Tuning a nanobody against a Campylobacter DUF2314 protein

The starting design is a 121-residue nanobody that rests all three CDR loops and part of its framework against the strands and neighbouring loops of its target, a DUF2314 domain-containing protein from Campylobacter. Every structure and binding outcome here comes from computation rather than experiment.

Target sequence: MIKFELDDVESYKLEFGDKFYLPEREKRQNLRTGDIVKLIFRFEDDEFAQVERMWVVVSETNNGKFTGILDNEPFTKGCLNAGDEIKFNYKNVLEIYKDDEN

Starting design: QVQLVESGGALVQPGGSLRLSCAASGFTVRDYMMRWYRQAPGKEREWVAYILEGSGHISYEDSVKGRFTISRDDARNTVYLQMNSLKPEDTAVYYCAKINLSPIRSSHTSWGQGTQVTVSS

In CDR1, Met33 and Arg35 lie against target Ile36. In CDR2, Tyr50 covers target Val57, while Leu52 and His57 meet target Ile69. CDR3 spreads around the target's Trp55 and Tyr97, and framework residues reach the target's Thr33, Gly34 and Asp99. Each variant is built on the best design so far, the incumbent, and every change is to the binder.

Q: Before I order histidine 108 to isoleucine with threonine 109 to asparagine, does the pair hurt binding?

A: Yes, predicted binding suffers badly. Both original residues hydrogen-bond to target Tyr97 through their backbones, and Thr109 also uses its hydroxyl. The variant cannot be placed reliably on the target. Disturbing those bonds is a plausible cause, though either change could be responsible.

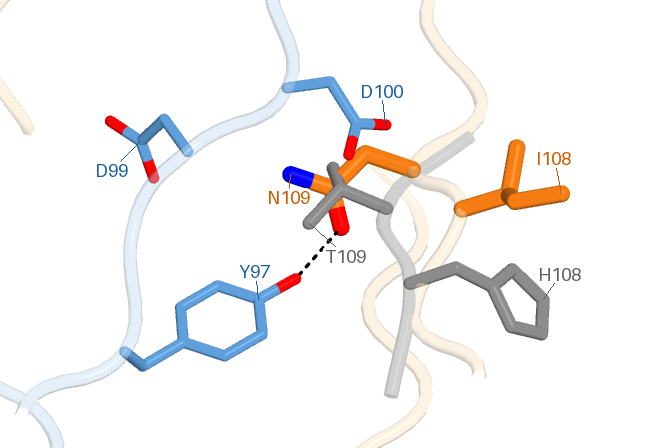
Histidine 108 to isoleucine and threonine 109 to asparagine near target Tyr97, Asp99 and Asp100, with old side chains gray, new ones orange and target residues blue. Throughout, dashed lines are the polar contacts of just the one model drawn; the description keeps to bonds found in a majority of the models.

Q: What happens to predicted affinity with leucine 52 to asparagine?

A: It falls. Leucine sits against target Ile69, whereas asparagine only grazes that residue and target Asp71. A polar amide is probably a poor partner for isoleucine's hydrocarbon surface.

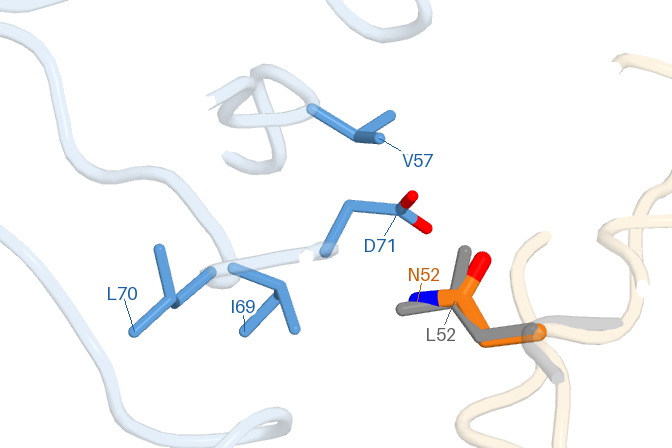
Leucine 52 to asparagine beside target Val57, Ile69 and Asp71.

Q: Is binding better after serine 107 to aspartate, or not?

A: It is predicted to be far worse. Serine hydrogen-bonds to target Trp55 and nestles against target Tyr97, and with aspartate no dependable complex emerges. Pressing a negative charge between two aromatic rings is likely costly.

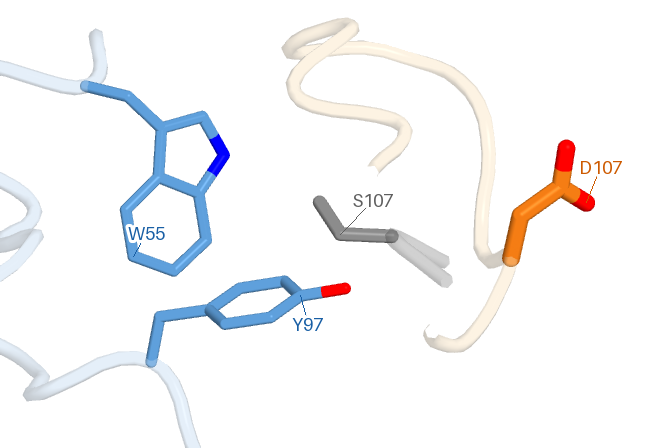
Serine 107 to aspartate beside target Trp55 and Tyr97.

Q: How would you describe the impact of proline 103 to leucine with serine 107 to tryptophan?

A: Strongly negative, by prediction. Pro103 normally touches target Asn72, and Ser107 fits beside target Trp55 and Tyr97. The variant's placement is too uncertain to read contacts from. Tryptophan may be too large here, although removing the proline could also loosen the loop.

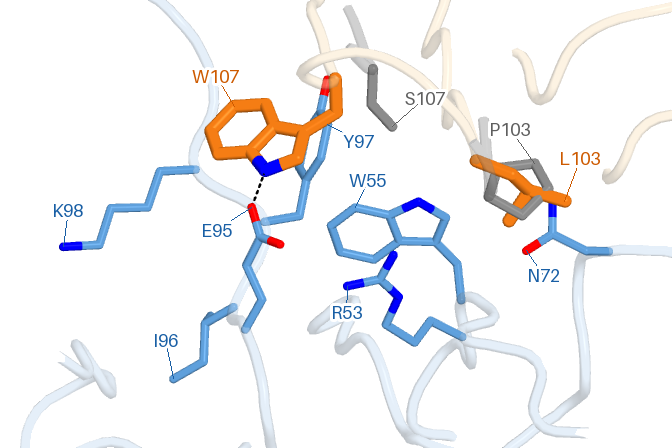
Proline 103 to leucine and serine 107 to tryptophan near target Trp55, Asn72 and Tyr97.

Q: Would ordering leucine 101 to tryptophan with serine 102 to aspartate give me a better binder?

A: No, expect a much worse one. Leu101 sits among the target's Ile36, Trp55, Asp71 and Tyr97, and the binder backbone at 101 and 102 hydrogen-bonds to target Asn72 and Trp55, respectively. No convincing bound arrangement remains. Added bulk, added charge or both could be to blame.

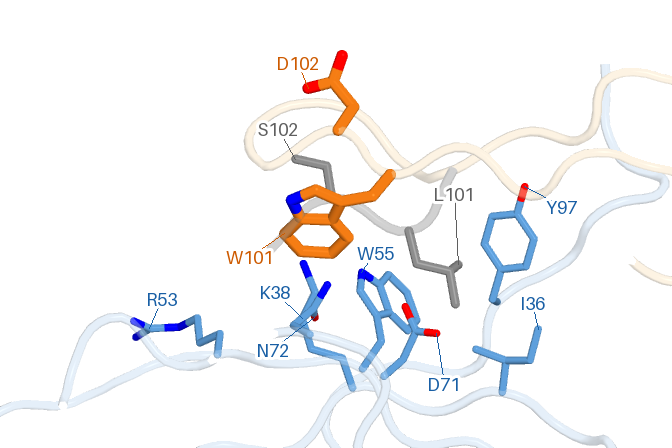
Leucine 101 to tryptophan and serine 102 to aspartate, laid onto the incumbent's pose near target Ile36, Trp55 and Asn72.

Q: Would leucine 101 to phenylalanine hurt how this binder sticks?

A: Yes, it is predicted to hurt a great deal. Leucine's fit against target Ile36 and Trp55 gives way to a complex that cannot be modelled with confidence. Phenylalanine is also hydrophobic, so this single change suggests that size and shape matter here.

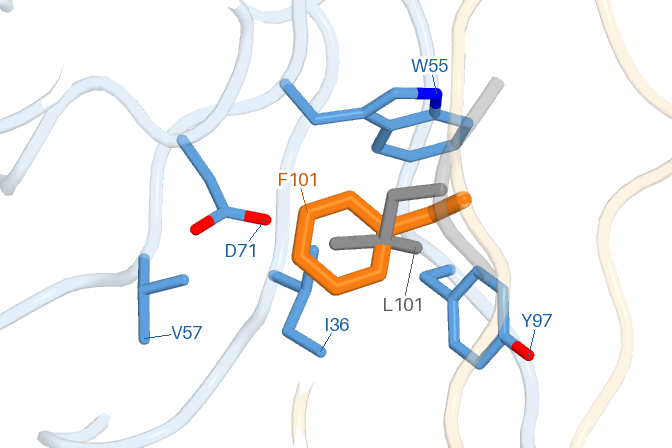
Leucine 101 to phenylalanine among target Ile36, Trp55, Asp71 and Tyr97.

Q: Before proline 103 to threonine and serine 107 to arginine go on the order sheet, do they hurt binding?

A: Yes, modelled binding suffers. Thr103 keeps proline's contact with target Asn72 and adds target Met54. Arg107 gives up serine's hydrogen bond, lies along target Trp55 and Tyr97, and forms a salt bridge with target Glu95. Binder Trp111 also gains a hydrogen bond to the backbone of target Asp100. These apparent gains do not explain the decline.

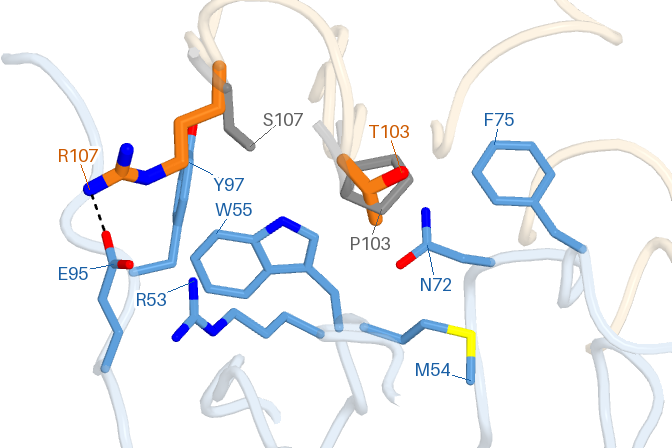
Proline 103 to threonine and serine 107 to arginine near target Met54, Trp55, Asn72, Glu95 and Tyr97.

Q: How does predicted affinity respond to serine 59 to histidine with leucine 101 to tryptophan?

A: It falls steeply. Ser59, in CDR2, only brushes target Thr33, while Leu101 is central, against target Ile36 and Trp55. The variant finds no reliable seat. The phenylalanine result makes tryptophan the likelier culprit, but histidine is not tested alone.

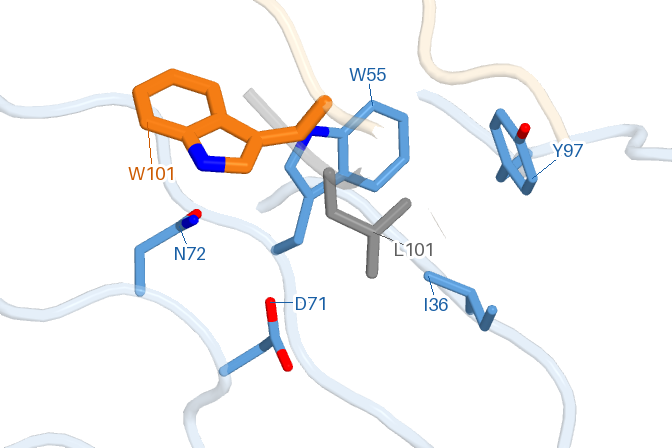
Leucine 101 to tryptophan, laid onto the incumbent's pose near target Ile36, Trp55 and Tyr97.

Q: Is binding better after serine 107 to asparagine?

A: No, it is computed to be worse. Asparagine touches target Trp55 and Tyr97 without serine's hydrogen bond, and binder Leu101 loses contact with target Asp71. The larger side chain may nudge the loop out of position.

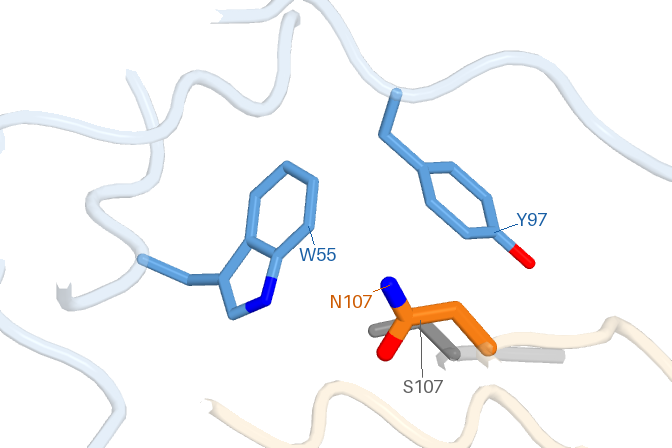
Serine 107 to asparagine beside target Trp55 and Tyr97.

Q: What impact does serine 107 to leucine have on binding?

A: Negative, the prediction says. Leucine also trades the hydrogen bond for plain contact with target Trp55 and Tyr97. Since polar asparagine and nonpolar leucine both fall short, their similar size may matter more than their polarity.

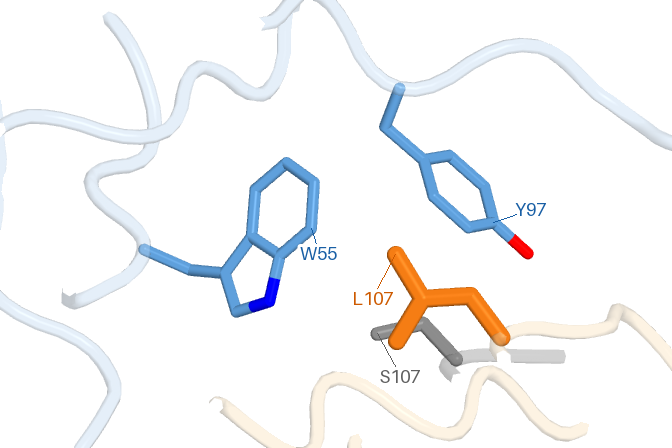
Serine 107 to leucine beside target Trp55 and Tyr97.

Q: Would arginine 35 to phenylalanine give me a better binder than I have now?

A: No, a far worse one is predicted. Arginine hydrogen-bonds to the backbone of target Gly34 and leans on target Ile36. With phenylalanine, the binder has no trustworthy position. The ring cannot supply that hydrogen bond, which may account for the loss.

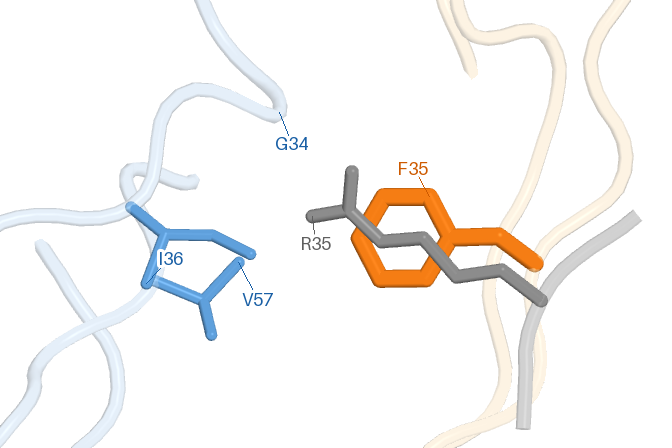
Arginine 35 to phenylalanine near target Gly34, Ile36 and Val57.

Q: Would tyrosine 50 to leucine with leucine 52 to arginine hurt the binder's grip?

A: Yes, it is expected to. Leu50 only skims target Gly34 and Val57, where tyrosine rests firmly on the valine. Arg52 keeps contact with target Ile69, forms a salt bridge with target Asp71 and hydrogen-bonds to the backbone of target Leu70. Elsewhere, binder Met33 reaches target Val57 and binder Arg35 slips off target Ile36. The new polar bonds may not repay the lost packing.

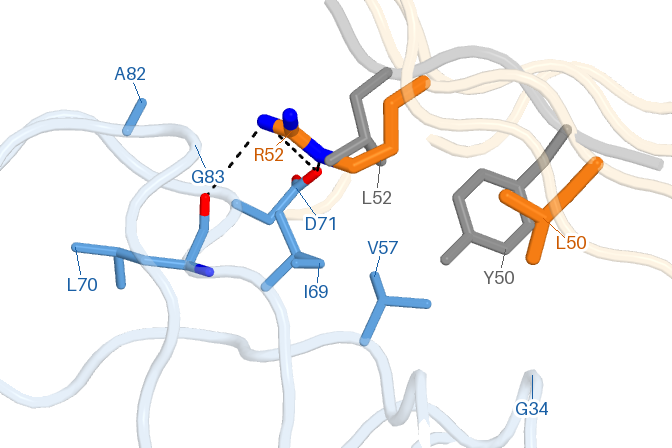
Tyrosine 50 to leucine and leucine 52 to arginine near target Val57, Ile69, Leu70 and Asp71.

Q: Before I order serine 107 to proline, does it hurt binding?

A: No, it is predicted to help, and this variant becomes the incumbent. Proline rests against target Trp55 and Tyr97. Serine's hydrogen bond goes, as does the backbone bond from binder His108 to target Tyr97, so neither is essential. Meanwhile, binder Arg35 gains a salt bridge with target Asp99. The compact ring may fit between the aromatic side chains while stiffening CDR3.

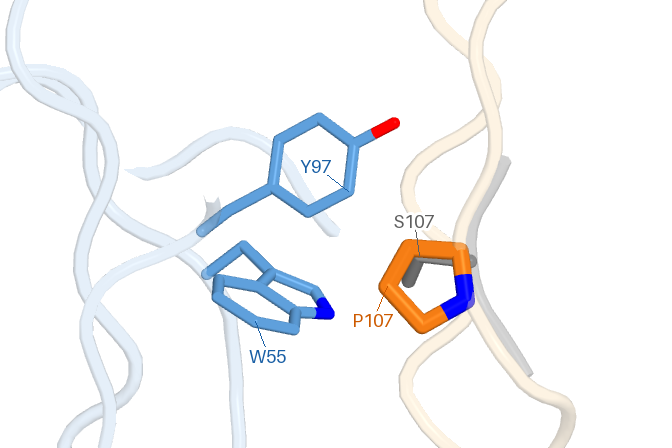
Serine 107 to proline beside target Trp55 and Tyr97.

Q: What does isoleucine 104 to phenylalanine do to predicted affinity?

A: It holds about steady, so the incumbent keeps isoleucine. Either side chain at this CDR3 position meets target Phe75, and pairing two aromatic rings appears to add little.

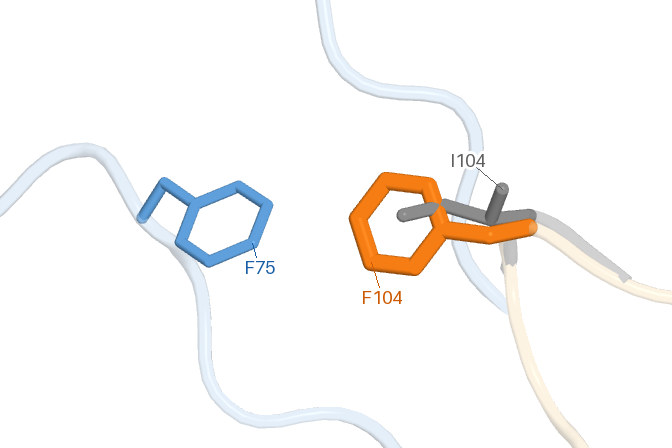
Isoleucine 104 to phenylalanine beside target Phe75.

Q: Is binding better after methionine 33 to aspartate, or not?

A: It is far worse in the prediction. Methionine covers target Ile36, while the aspartate variant yields no credible complex. A carboxylate probably suits this nonpolar spot poorly, and nearby target Asp71 may repel it.

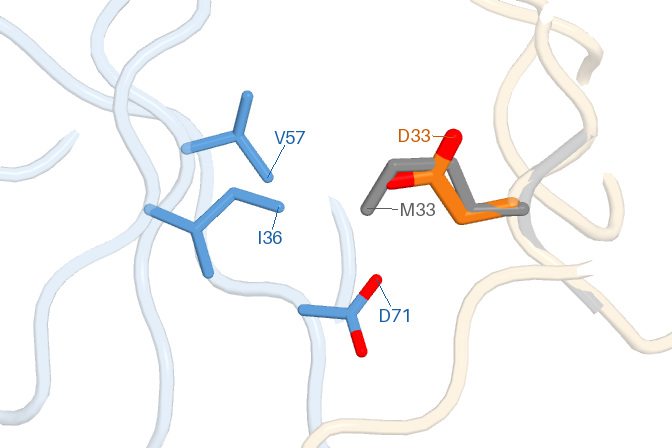
Methionine 33 to aspartate, laid onto the incumbent's pose near target Ile36, Val57 and Asp71.

Q: How would you describe the impact of glycine 54 to leucine with arginine 105 to tyrosine?

A: Positive, by prediction, and both changes join Pro107 in the new incumbent. Gly54, in CDR2, has no lasting contact with the target, but leucine reaches target Asn72 and Ala82. Position 105, in CDR3, has no consistent partner before or after. Binder Leu52 adds target Val57 and Asp71, and binder Trp111 adds target Asp100, while binder Leu101 lets go of target Asp71 and Tyr97. Broader CDR2 packing could explain the gain, but neither change is tested alone.

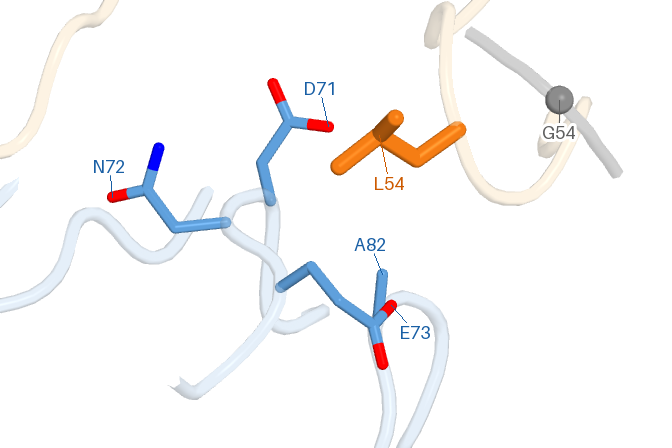
Glycine 54 to leucine near target Asp71, Asn72, Glu73 and Ala82.

Q: Would ordering histidine 57 to threonine give me a better binder?

A: No, expect an equivalent one, so histidine stays. The shorter threonine hardly reaches target Ile69, which histidine lies against, and binder Tyr50 loses touch with target Gly34. Those contacts seem to contribute little.

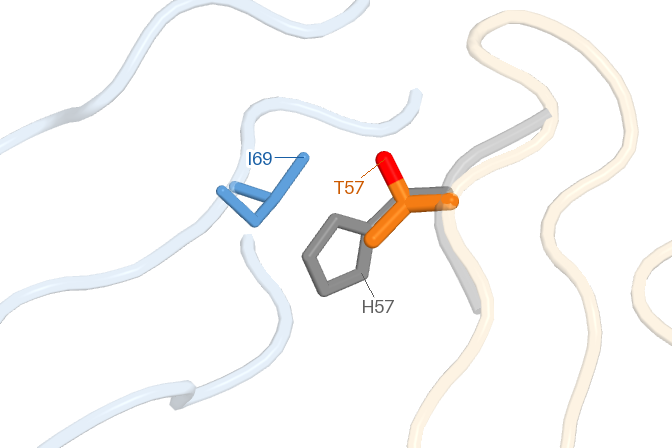
Histidine 57 to threonine beside target Ile69.

Q: Would methionine 33 to leucine hurt how this binder sticks?

A: No real effect is predicted, and methionine stays. Its packing against target Ile36 is replaced by glancing contact with target Ile36 and Asp71. Taken with the aspartate result, this suggests that staying nonpolar matters more here than a tight fit.

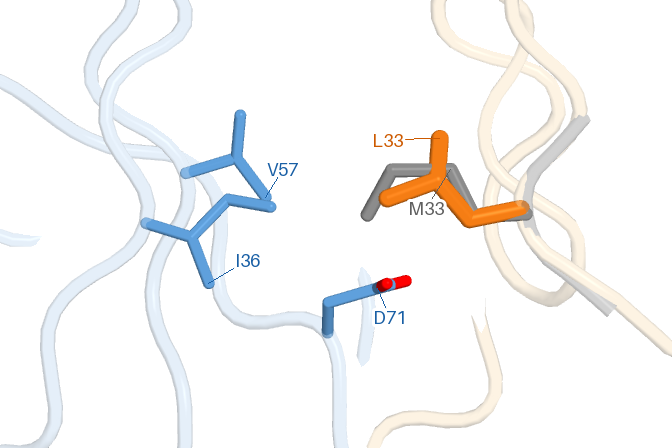
Methionine 33 to leucine near target Ile36, Val57 and Asp71.

Q: Before I order isoleucine 99 to threonine with leucine 101 to tyrosine, does the pair hurt binding?

A: Yes, predicted binding suffers greatly, and the incumbent stands. Binder position 99 shifts from target Ile36 to target Tyr97. Tyr101 still touches target Ile36 and Trp55 and gains a hydrogen bond to target Asp71, but loses the backbone bond to target Asn72. Binder Arg35 releases target Gly34 and Ile36, and binder Tyr37 stops packing against target Asp99. Binder Met33 picks up target Val57, and binder His108 regains its bond to target Tyr97. An aromatic ring at 101 may again be displacing the interface, though threonine could contribute.

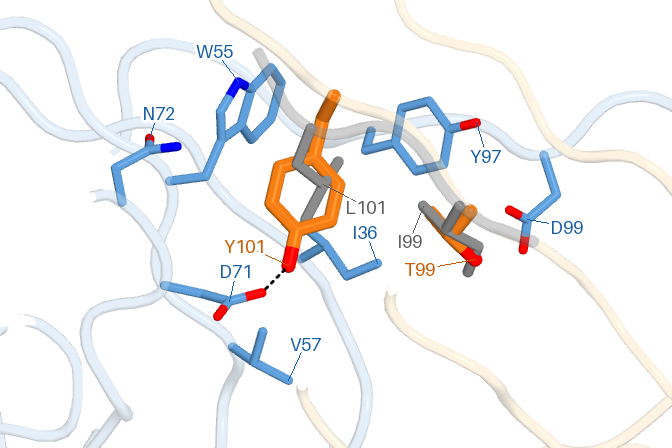
Isoleucine 99 to threonine and leucine 101 to tyrosine near target Ile36, Trp55, Asp71, Asn72 and Tyr97.

The best design overall carries glycine 54 to leucine, arginine 105 to tyrosine and serine 107 to proline. It is predicted to bind far better than the starting design, and its interface is modelled with confidence.

Final design: QVQLVESGGALVQPGGSLRLSCAASGFTVRDYMMRWYRQAPGKEREWVAYILELSGHISYEDSVKGRFTISRDDARNTVYLQMNSLKPEDTAVYYCAKINLSPIYSPHTSWGQGTQVTVSS

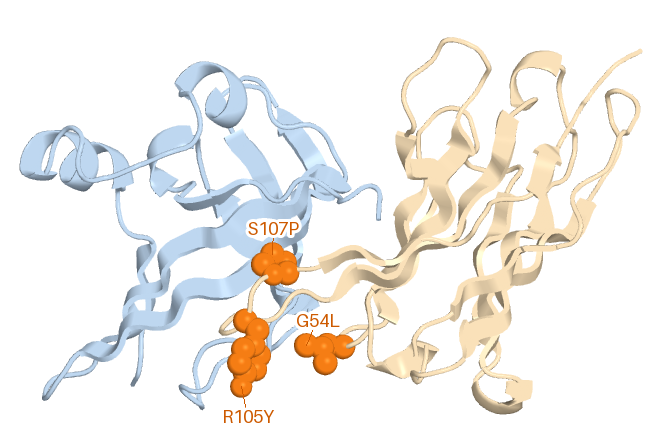
The whole final complex, with the target pale blue, the binder pale orange and the side chains that differ from the start as orange spheres.

So what does this target want? The predictions favor a closely fitted, mostly nonpolar cover over its Ile36, Trp55, Val57 and Ile69. In the binder's CDR3, that means leucine at 101, with backbone hydrogen bonds from 101 and 102 to target Asn72 and Trp55, and a compact proline at 107 against target Trp55 and Tyr97. In CDR2, they favor keeping Tyr50 and Leu52 and adding Leu54 toward target Asn72 and Ala82, a gain seen only together with binder Tyr105. In CDR1, they favor methionine or leucine at 33 and arginine at 35, bonded to the backbone of target Gly34.

The best design also keeps hydrogen bonds from binder Thr109 to target Tyr97, and from the untested framework residues Tyr37 and Trp47 to target Asp99 and Thr33. Binder positions 57 and 104 each tolerate the one alternative tried.

The predictions argue against aromatic rings at binder positions 35 and 101, aspartate at 33 or 107, asparagine at 52, and side chains larger than proline at 107. They also suggest that a new salt bridge or hydrogen bond is no guarantee of improvement, since several variants gain one and still fall behind.